# Mutating a nanobody against a bacterial VOC domain-containing protein

The target, a bacterial VOC domain-containing protein: MTNRKYEYVASCNGHFEIALRVENFQEVDKTYQKLIDFGATSILEPTTEPWGQRTCYISDPEGNLVEIGSFNKD

The starting nanobody: QVQLVESGGGLVQAGGSLRLSCAASGFTFSVWRMEWYRQAPGKEREGLAMIRPSGHGTRYADSVKGRFTISRDNAKNTVYLQMNSLKPEDTAVYYCNVLDLRRDSRAKHYWGQGTQVTVSA

Here is the predicted structure of the unmutated complex.
């Protein structure tokens, strides 16, 4: 787990919105798959968005929304 | 039922400004990511801006960065797009979009009907 950053964004309806920043696009996809394998629920599979971020969303077992993203292609 | 209604479009001269609104209903607005897109005739739909559910965190496509500002008012269930320094190339139908990020559903985009923006030279 190298070069990860956590951002606390806000609490909504008793759940936390969490943003995890990872090193690059490949790490977005790898982290997504690891979390799914560990029991997270997929909300949005990794996609490259028009504003340049590779992004996915998962819900952790506690019900928190987690955004995983990176702006770095490499 | 999810409903999104855009308004505020119209005809404006190049260099001018418009503010688009998107009124949302039928869902818990504060937990959904809101986005703006546009589509000109004969072109693919272009993503322009995104704002996180909390209102903290915005992103912009390079084509509009510095000219357009997305914002939201969660108390009014409304997302806005302030468009400044408009160019003829900004002429398009503008759509707001919500990405449903609820834990119990797969992510799904819901679209409004769009509002026409025409920028004359």
């Amino acid at each position: 787990m190298t070069n990860r950053k956590y951002e606390y964004v806000a609490s909504c309806n008793g759940h936390f919105e969490i943003a995890l920043r990872v090193e690059n696009f490949q790490e977005v996809d790898k982290t997504y798959q690891k979390l799914i394998d560990f029991g997270a629920t997929s909300i949005l599979e990794p996609t490259t968005e028009p504003w340049g971020q590779r992004t996915c969303y998962i819900s952790d077992p506690e019900g928190n929304l987690v955004e995983i993203g990176s702006f770095n292609k490499d | 039922q999810v409903q999104l209604v855009e308004s505020g479009g119209g005809l404006v001269q190049a260099g001018g400004s418009l503010r688009l609104s998107c009124a949302a209903s039928g869902f818990t607005f504060s937990v959904w990511r809101m986005e703006w897109y546009r589509q000109a005739p004969g072109k693919e739909r272009e993503g322009l801006a995104m704002i996180r559910p909390s209102g903290h965190g915005t992103r912009y496509a390079d084509s509009v960065k510095g000219r357009f500002t997305i914002s939201r008012d969660n108390a009014k269930n409304t997302v806005y797009l302030q468009m400044n320094s408009l160019k003829p190339e900004d002429t398009a139908v503008y759509y707001c979009n919500v990405l449903d990020l609820r834990r119990d559903s797969r992510a799904k985009h819901y679209w409004g009907q769009g509002t026409q923006v025409t920028v004359s030279a």

The site is mostly β-strand, with adjoining loops. At the outset, the nanobody's CDR1 reaches target E49 and Y57, its CDR2 meets target W51 and E67, and its CDR3 lies against target I43, L44 and L65. Both chains are numbered sequentially, with no antibody numbering scheme.

Nothing here is measured: the structures are predictions, and each effect comes from comparing modelled interfaces. Every mutant is built on the best design so far, the template, and judged against it.

## S30→Y

S30→Y in CDR1 leaves predicted affinity about the same. The serine grazes target C12 and N13, whereas the tyrosine packs against N13 and hydrogen-bonds to it. The added contact brings no evident benefit, so the template keeps serine.

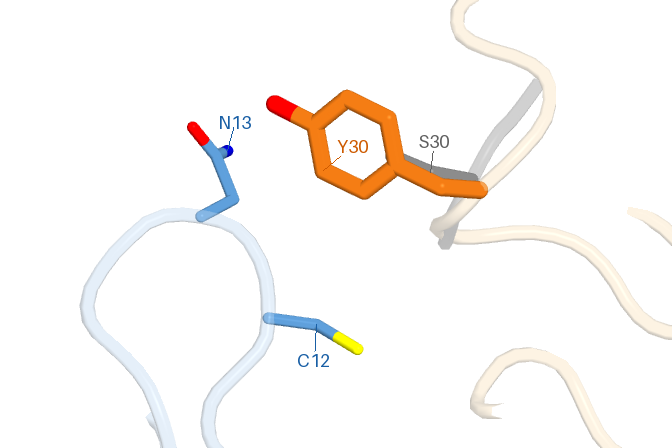
S30→Y beside target C12 and N13, with the old side chain gray, the new one orange and target residues blue. Only one of the repeated predictions is pictured each time, with dashes for its possible hydrogen bonds; the discussion ignores those that don't recur across predictions.

## V31→T

With V31→T, also in CDR1, predicted affinity hardly moves. Valine brushes target C12 and N13, and threonine only N13. So light a contact probably cannot distinguish these similarly shaped side chains, and valine stays.

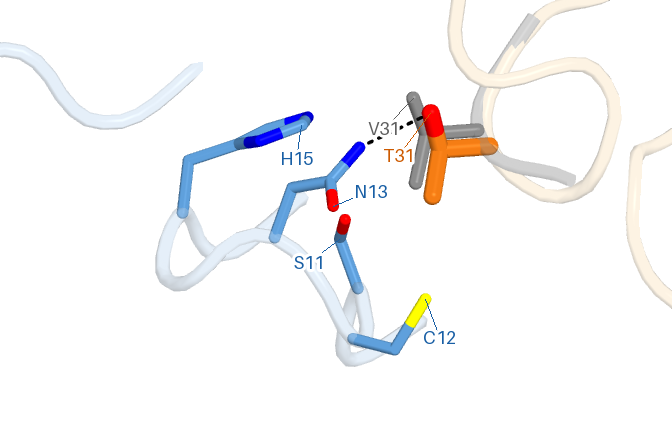
V31→T near target C12, N13 and H15, with the old binder overlaid on the new pose.

## S30→E and R103→H

Pairing S30→E with R103→H in CDR3 makes no real difference to predicted affinity. Glutamate hydrogen-bonds to target N13, as tyrosine does. Histidine rests against target G63, giving up the arginine's packing on target S59 and its hydrogen bond to the G63 backbone. The effects could be small or could cancel; neither mutation is kept.

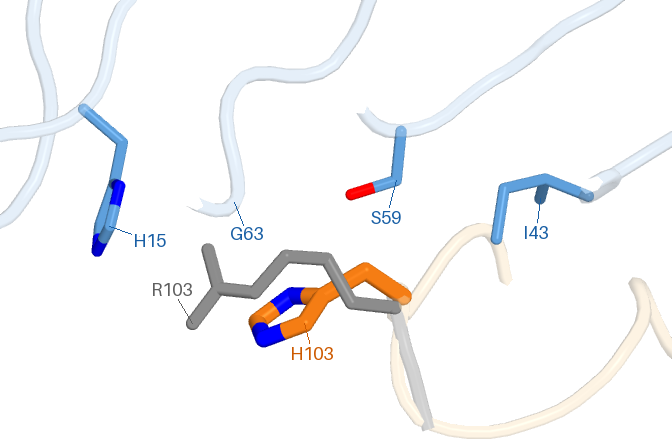
R103→H among target H15, I43, S59 and G63.

## R106→P

R106→P in CDR3 raises predicted affinity. The arginine has no lasting contact with the target and the proline only skims target I43, so direct contacts explain little. Proline restricts the backbone and may steady the loop: in this mutant, neighbouring A107 forms a backbone hydrogen bond with I43. This becomes the template.

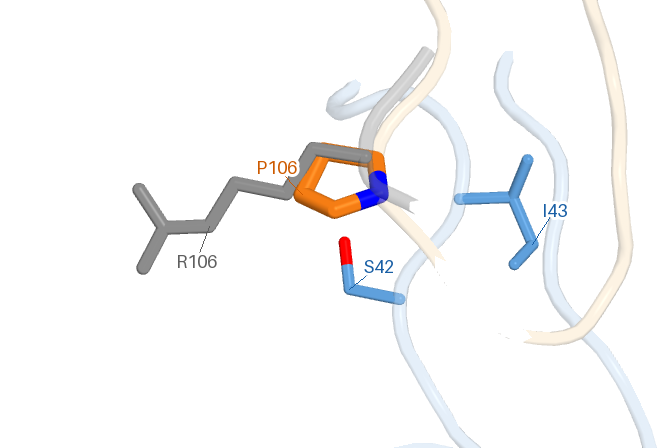
R106→P next to target S42 and I43.

## A107→M

Predicted affinity falls with A107→M. Besides its backbone bond, this CDR3 alanine packs against target I43 and L44, and methionine holds none of these contacts. Binder R103 also leaves target G63, while binder R59 approaches the like-charged target R21. The longer side chain probably cannot fit where the two backbones meet, so alanine remains.

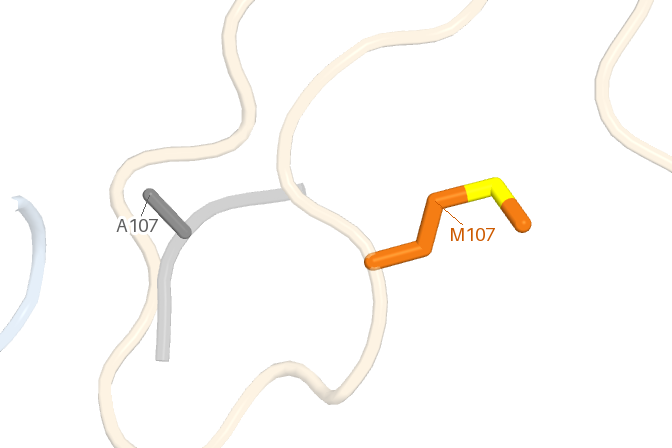
A107→M, with the old binder overlaid on the new pose and no target residue near enough to draw.

## R103→M

R103→M has little effect on predicted affinity. In this template the arginine lies across target H15, S59, G63 and L65 and hydrogen-bonds to the G63 backbone, while methionine merely grazes target I43. Those arginine contacts apparently contribute little on balance. The template is unchanged.

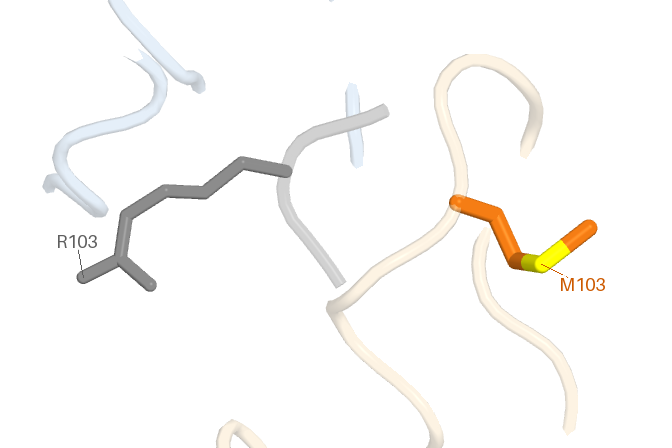
R103→M, with the old binder superposed on the new pose and no target residue within drawing range.

## S30→F and A49→Y

When S30→F is combined with the framework mutation A49→Y, predicted affinity falls sharply. The original residues only brush target N13 and W51, respectively, and the mutant cannot be placed reliably enough to read new contacts. Since position 30 tolerates tyrosine, crowding at 49 is the likelier cause, though the pair does not establish this. Both are discarded.

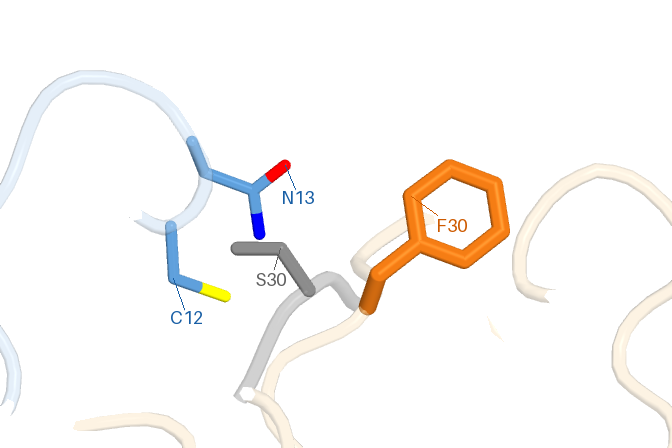
S30→F shown with target C12 and N13.

## L101→I

L101→I in CDR3 lowers predicted affinity. Leucine sits against a hydrophobic patch formed by target I43, Y57 and L65; isoleucine keeps the last two but loses I43. The two are equally large, so shape is the likely issue, with isoleucine branching closer to the backbone. Leucine is retained.

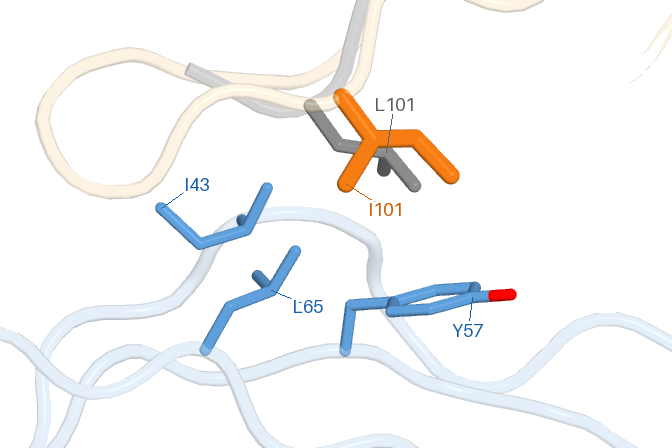
L101→I against target I43, Y57 and L65.

## R52→Y and R103→S

Predicted affinity rises when R52→Y in CDR2 accompanies R103→S. R52 forms salt bridges with target E7 and E67 and packs on target Y8; tyrosine instead lies against E67 and hydrogen-bonds to it. Serine at 103 gives up the arginine's contacts and just brushes target I43.

Position 103 has been indifferent so far, which points toward the tyrosine, but neither mutation is tested alone. Both enter the template.

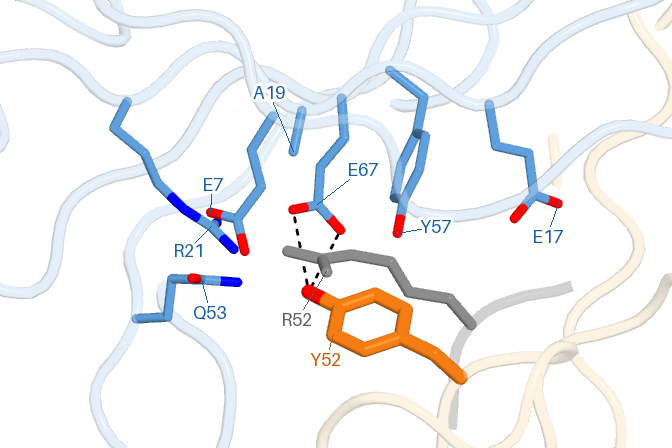
R52→Y amid target residues including E7, R21, Q53, Y57 and E67.

## S103→V

After S103→V, predicted affinity is essentially level. Valine packs against target I43, S59 and L65, where serine hardly reaches, and binder R33 gains a salt bridge with target E67. Once again, contacts around 103 change without changing the outcome, and serine stays.

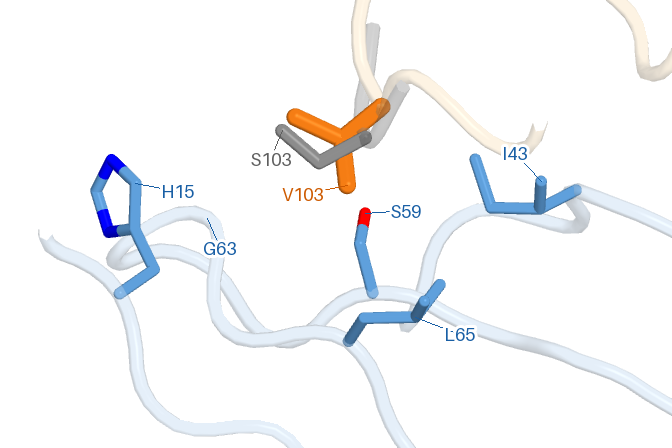
S103→V with target H15, I43, S59, G63 and L65.

## A49→I

The framework mutation A49→I brings a fall in predicted affinity. Alanine and isoleucine both only graze target W51, so the contacts offer no explanation. Bulk here may disturb the framework supporting CDR2, which would also fit the mutant carrying tyrosine at 49. The template keeps alanine.

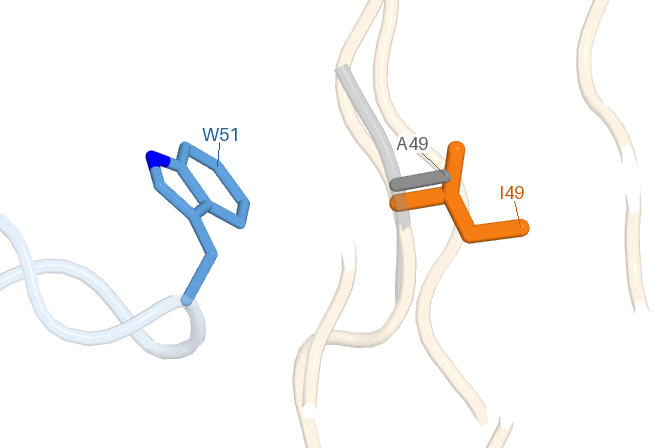
A49→I near target W51.

## S105→K and P106→V

Together, S105→K and P106→V leave predicted affinity roughly where it is. Both CDR3 positions skim target I43 before and after. Proline is therefore not indispensable, at least alongside K105; valine, which also limits backbone freedom, may serve similarly. Neither mutation is carried forward.

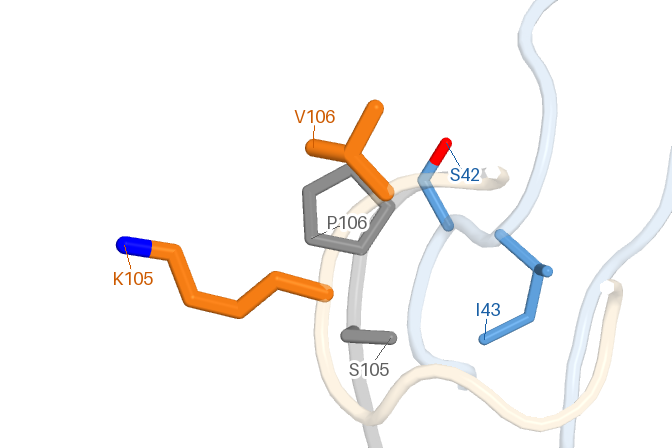
S105→K and P106→V beside target S42 and I43.

## Y52→F

Y52→F makes predicted affinity fall. Phenylalanine still packs against target E67 and also touches target A19, but without a hydroxyl it cannot hydrogen-bond to E67. A new hydrogen bond from binder R59 to target Q53 does not make up the difference. The hydroxyl seems to matter, plausibly because the carboxylate next to the ring needs a polar partner. Tyrosine stays.

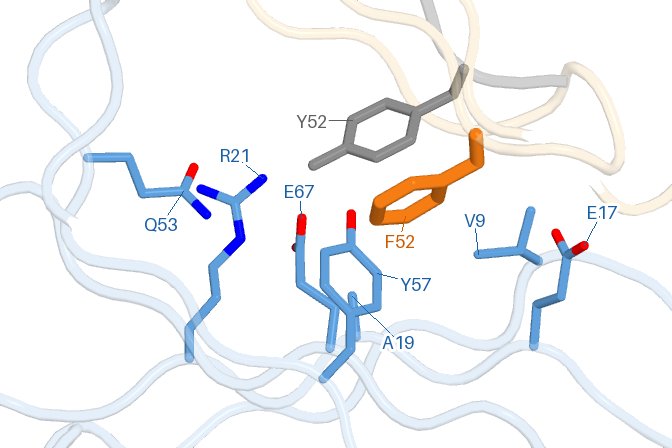
Y52→F surrounded by target residues including A19, Q53, Y57 and E67.

## P106→F

With P106→F, predicted affinity falls. The ring makes no more than proline's glancing contact with target I43, and binder A107 stops packing on that residue. Across arginine, proline, valine and phenylalanine, the pattern suggests that a compact, restrictive residue at 106 helps seat its neighbour. Proline remains.

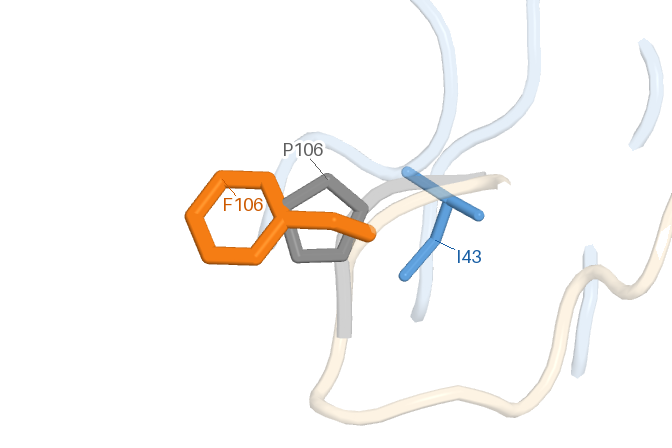
P106→F alongside target I43.

## M50→G and Y52→D

The CDR2 pair M50→G and Y52→D causes a large fall in predicted affinity. The mutant has no dependable pose, so only the template's contacts can guide us. Glycine removes the side chain that packs on target W51, and aspartate would put a negative charge near target E67, where tyrosine makes a hydrogen bond. Either could be responsible, and neither is kept.

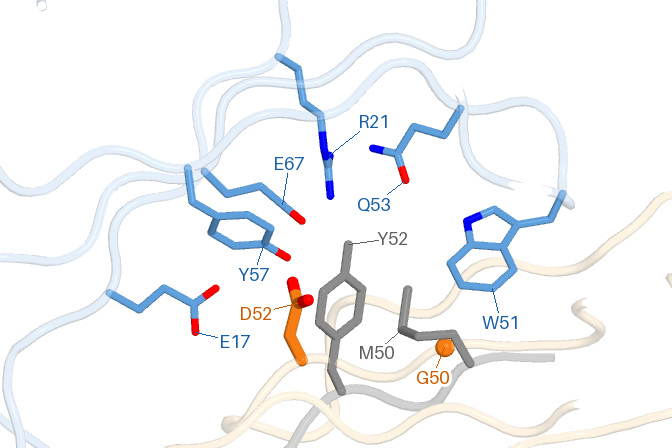
M50→G and Y52→D with target residues including W51, Q53, Y57 and E67.

## S54→F

S54→F in CDR2 gives a rise in predicted affinity. Serine only brushes target V9, whereas phenylalanine packs against target A10. Binder Y52 and R59 also gain hydrogen bonds to target Q53. The ring probably covers nonpolar surface that serine cannot reach, and may settle CDR2 as it does so. This mutant becomes the template.

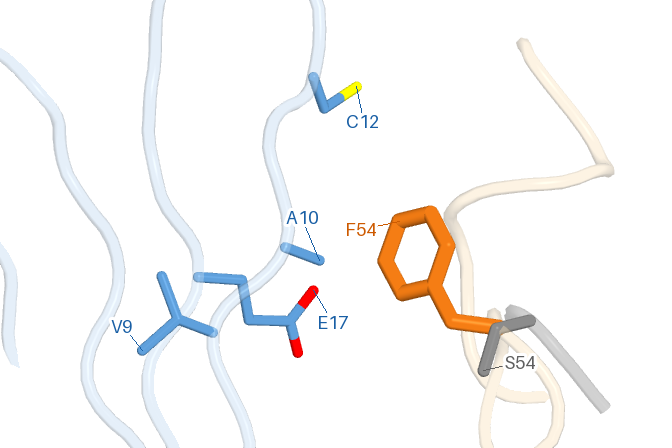
S54→F near target V9, A10, C12 and E17.

## The resulting design

The best design overall: QVQLVESGGGLVQAGGSLRLSCAASGFTFSVWRMEWYRQAPGKEREGLAMIYPFGHGTRYADSVKGRFTISRDNAKNTVYLQMNSLKPEDTAVYYCNVLDLRSDSPAKHYWGQGTQVTVSA

It carries R52→Y, S54→F, R103→S and R106→P. Its predicted affinity is far above the starting nanobody's, although the modelled interface is only moderately confident.

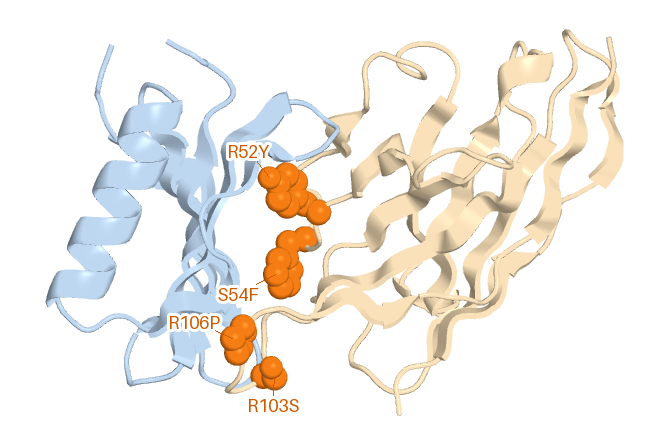
The whole final complex, with the target pale blue, the binder pale orange and side chains that differ from the start as orange spheres.

## What this target wants

The predictions favor a binder anchored by CDR2 and CDR3. In CDR2, they prefer tyrosine at 52, whose hydroxyl can hydrogen-bond to target E67 and Q53, and a large nonpolar ring at 54 against target A10. In CDR3, they prefer leucine at 101 across target I43, Y57 and L65, a small alanine at 107 that lets the backbone pair with I43, and a compact residue such as proline at 106.

Binder M50 and R59 on target W51, R33 on target E49 and R102 on target E17 also contribute contacts in the model, but none is mutated alone. Binder positions 30, 31 and 103 look permissive, and extra contacts at 30 or 103 bring no predicted gain.

The predictions argue against bulk at binder positions 49, 106 and 107, isoleucine at 101, removing the hydroxyl at 52, and combining glycine at 50 with aspartate at 52.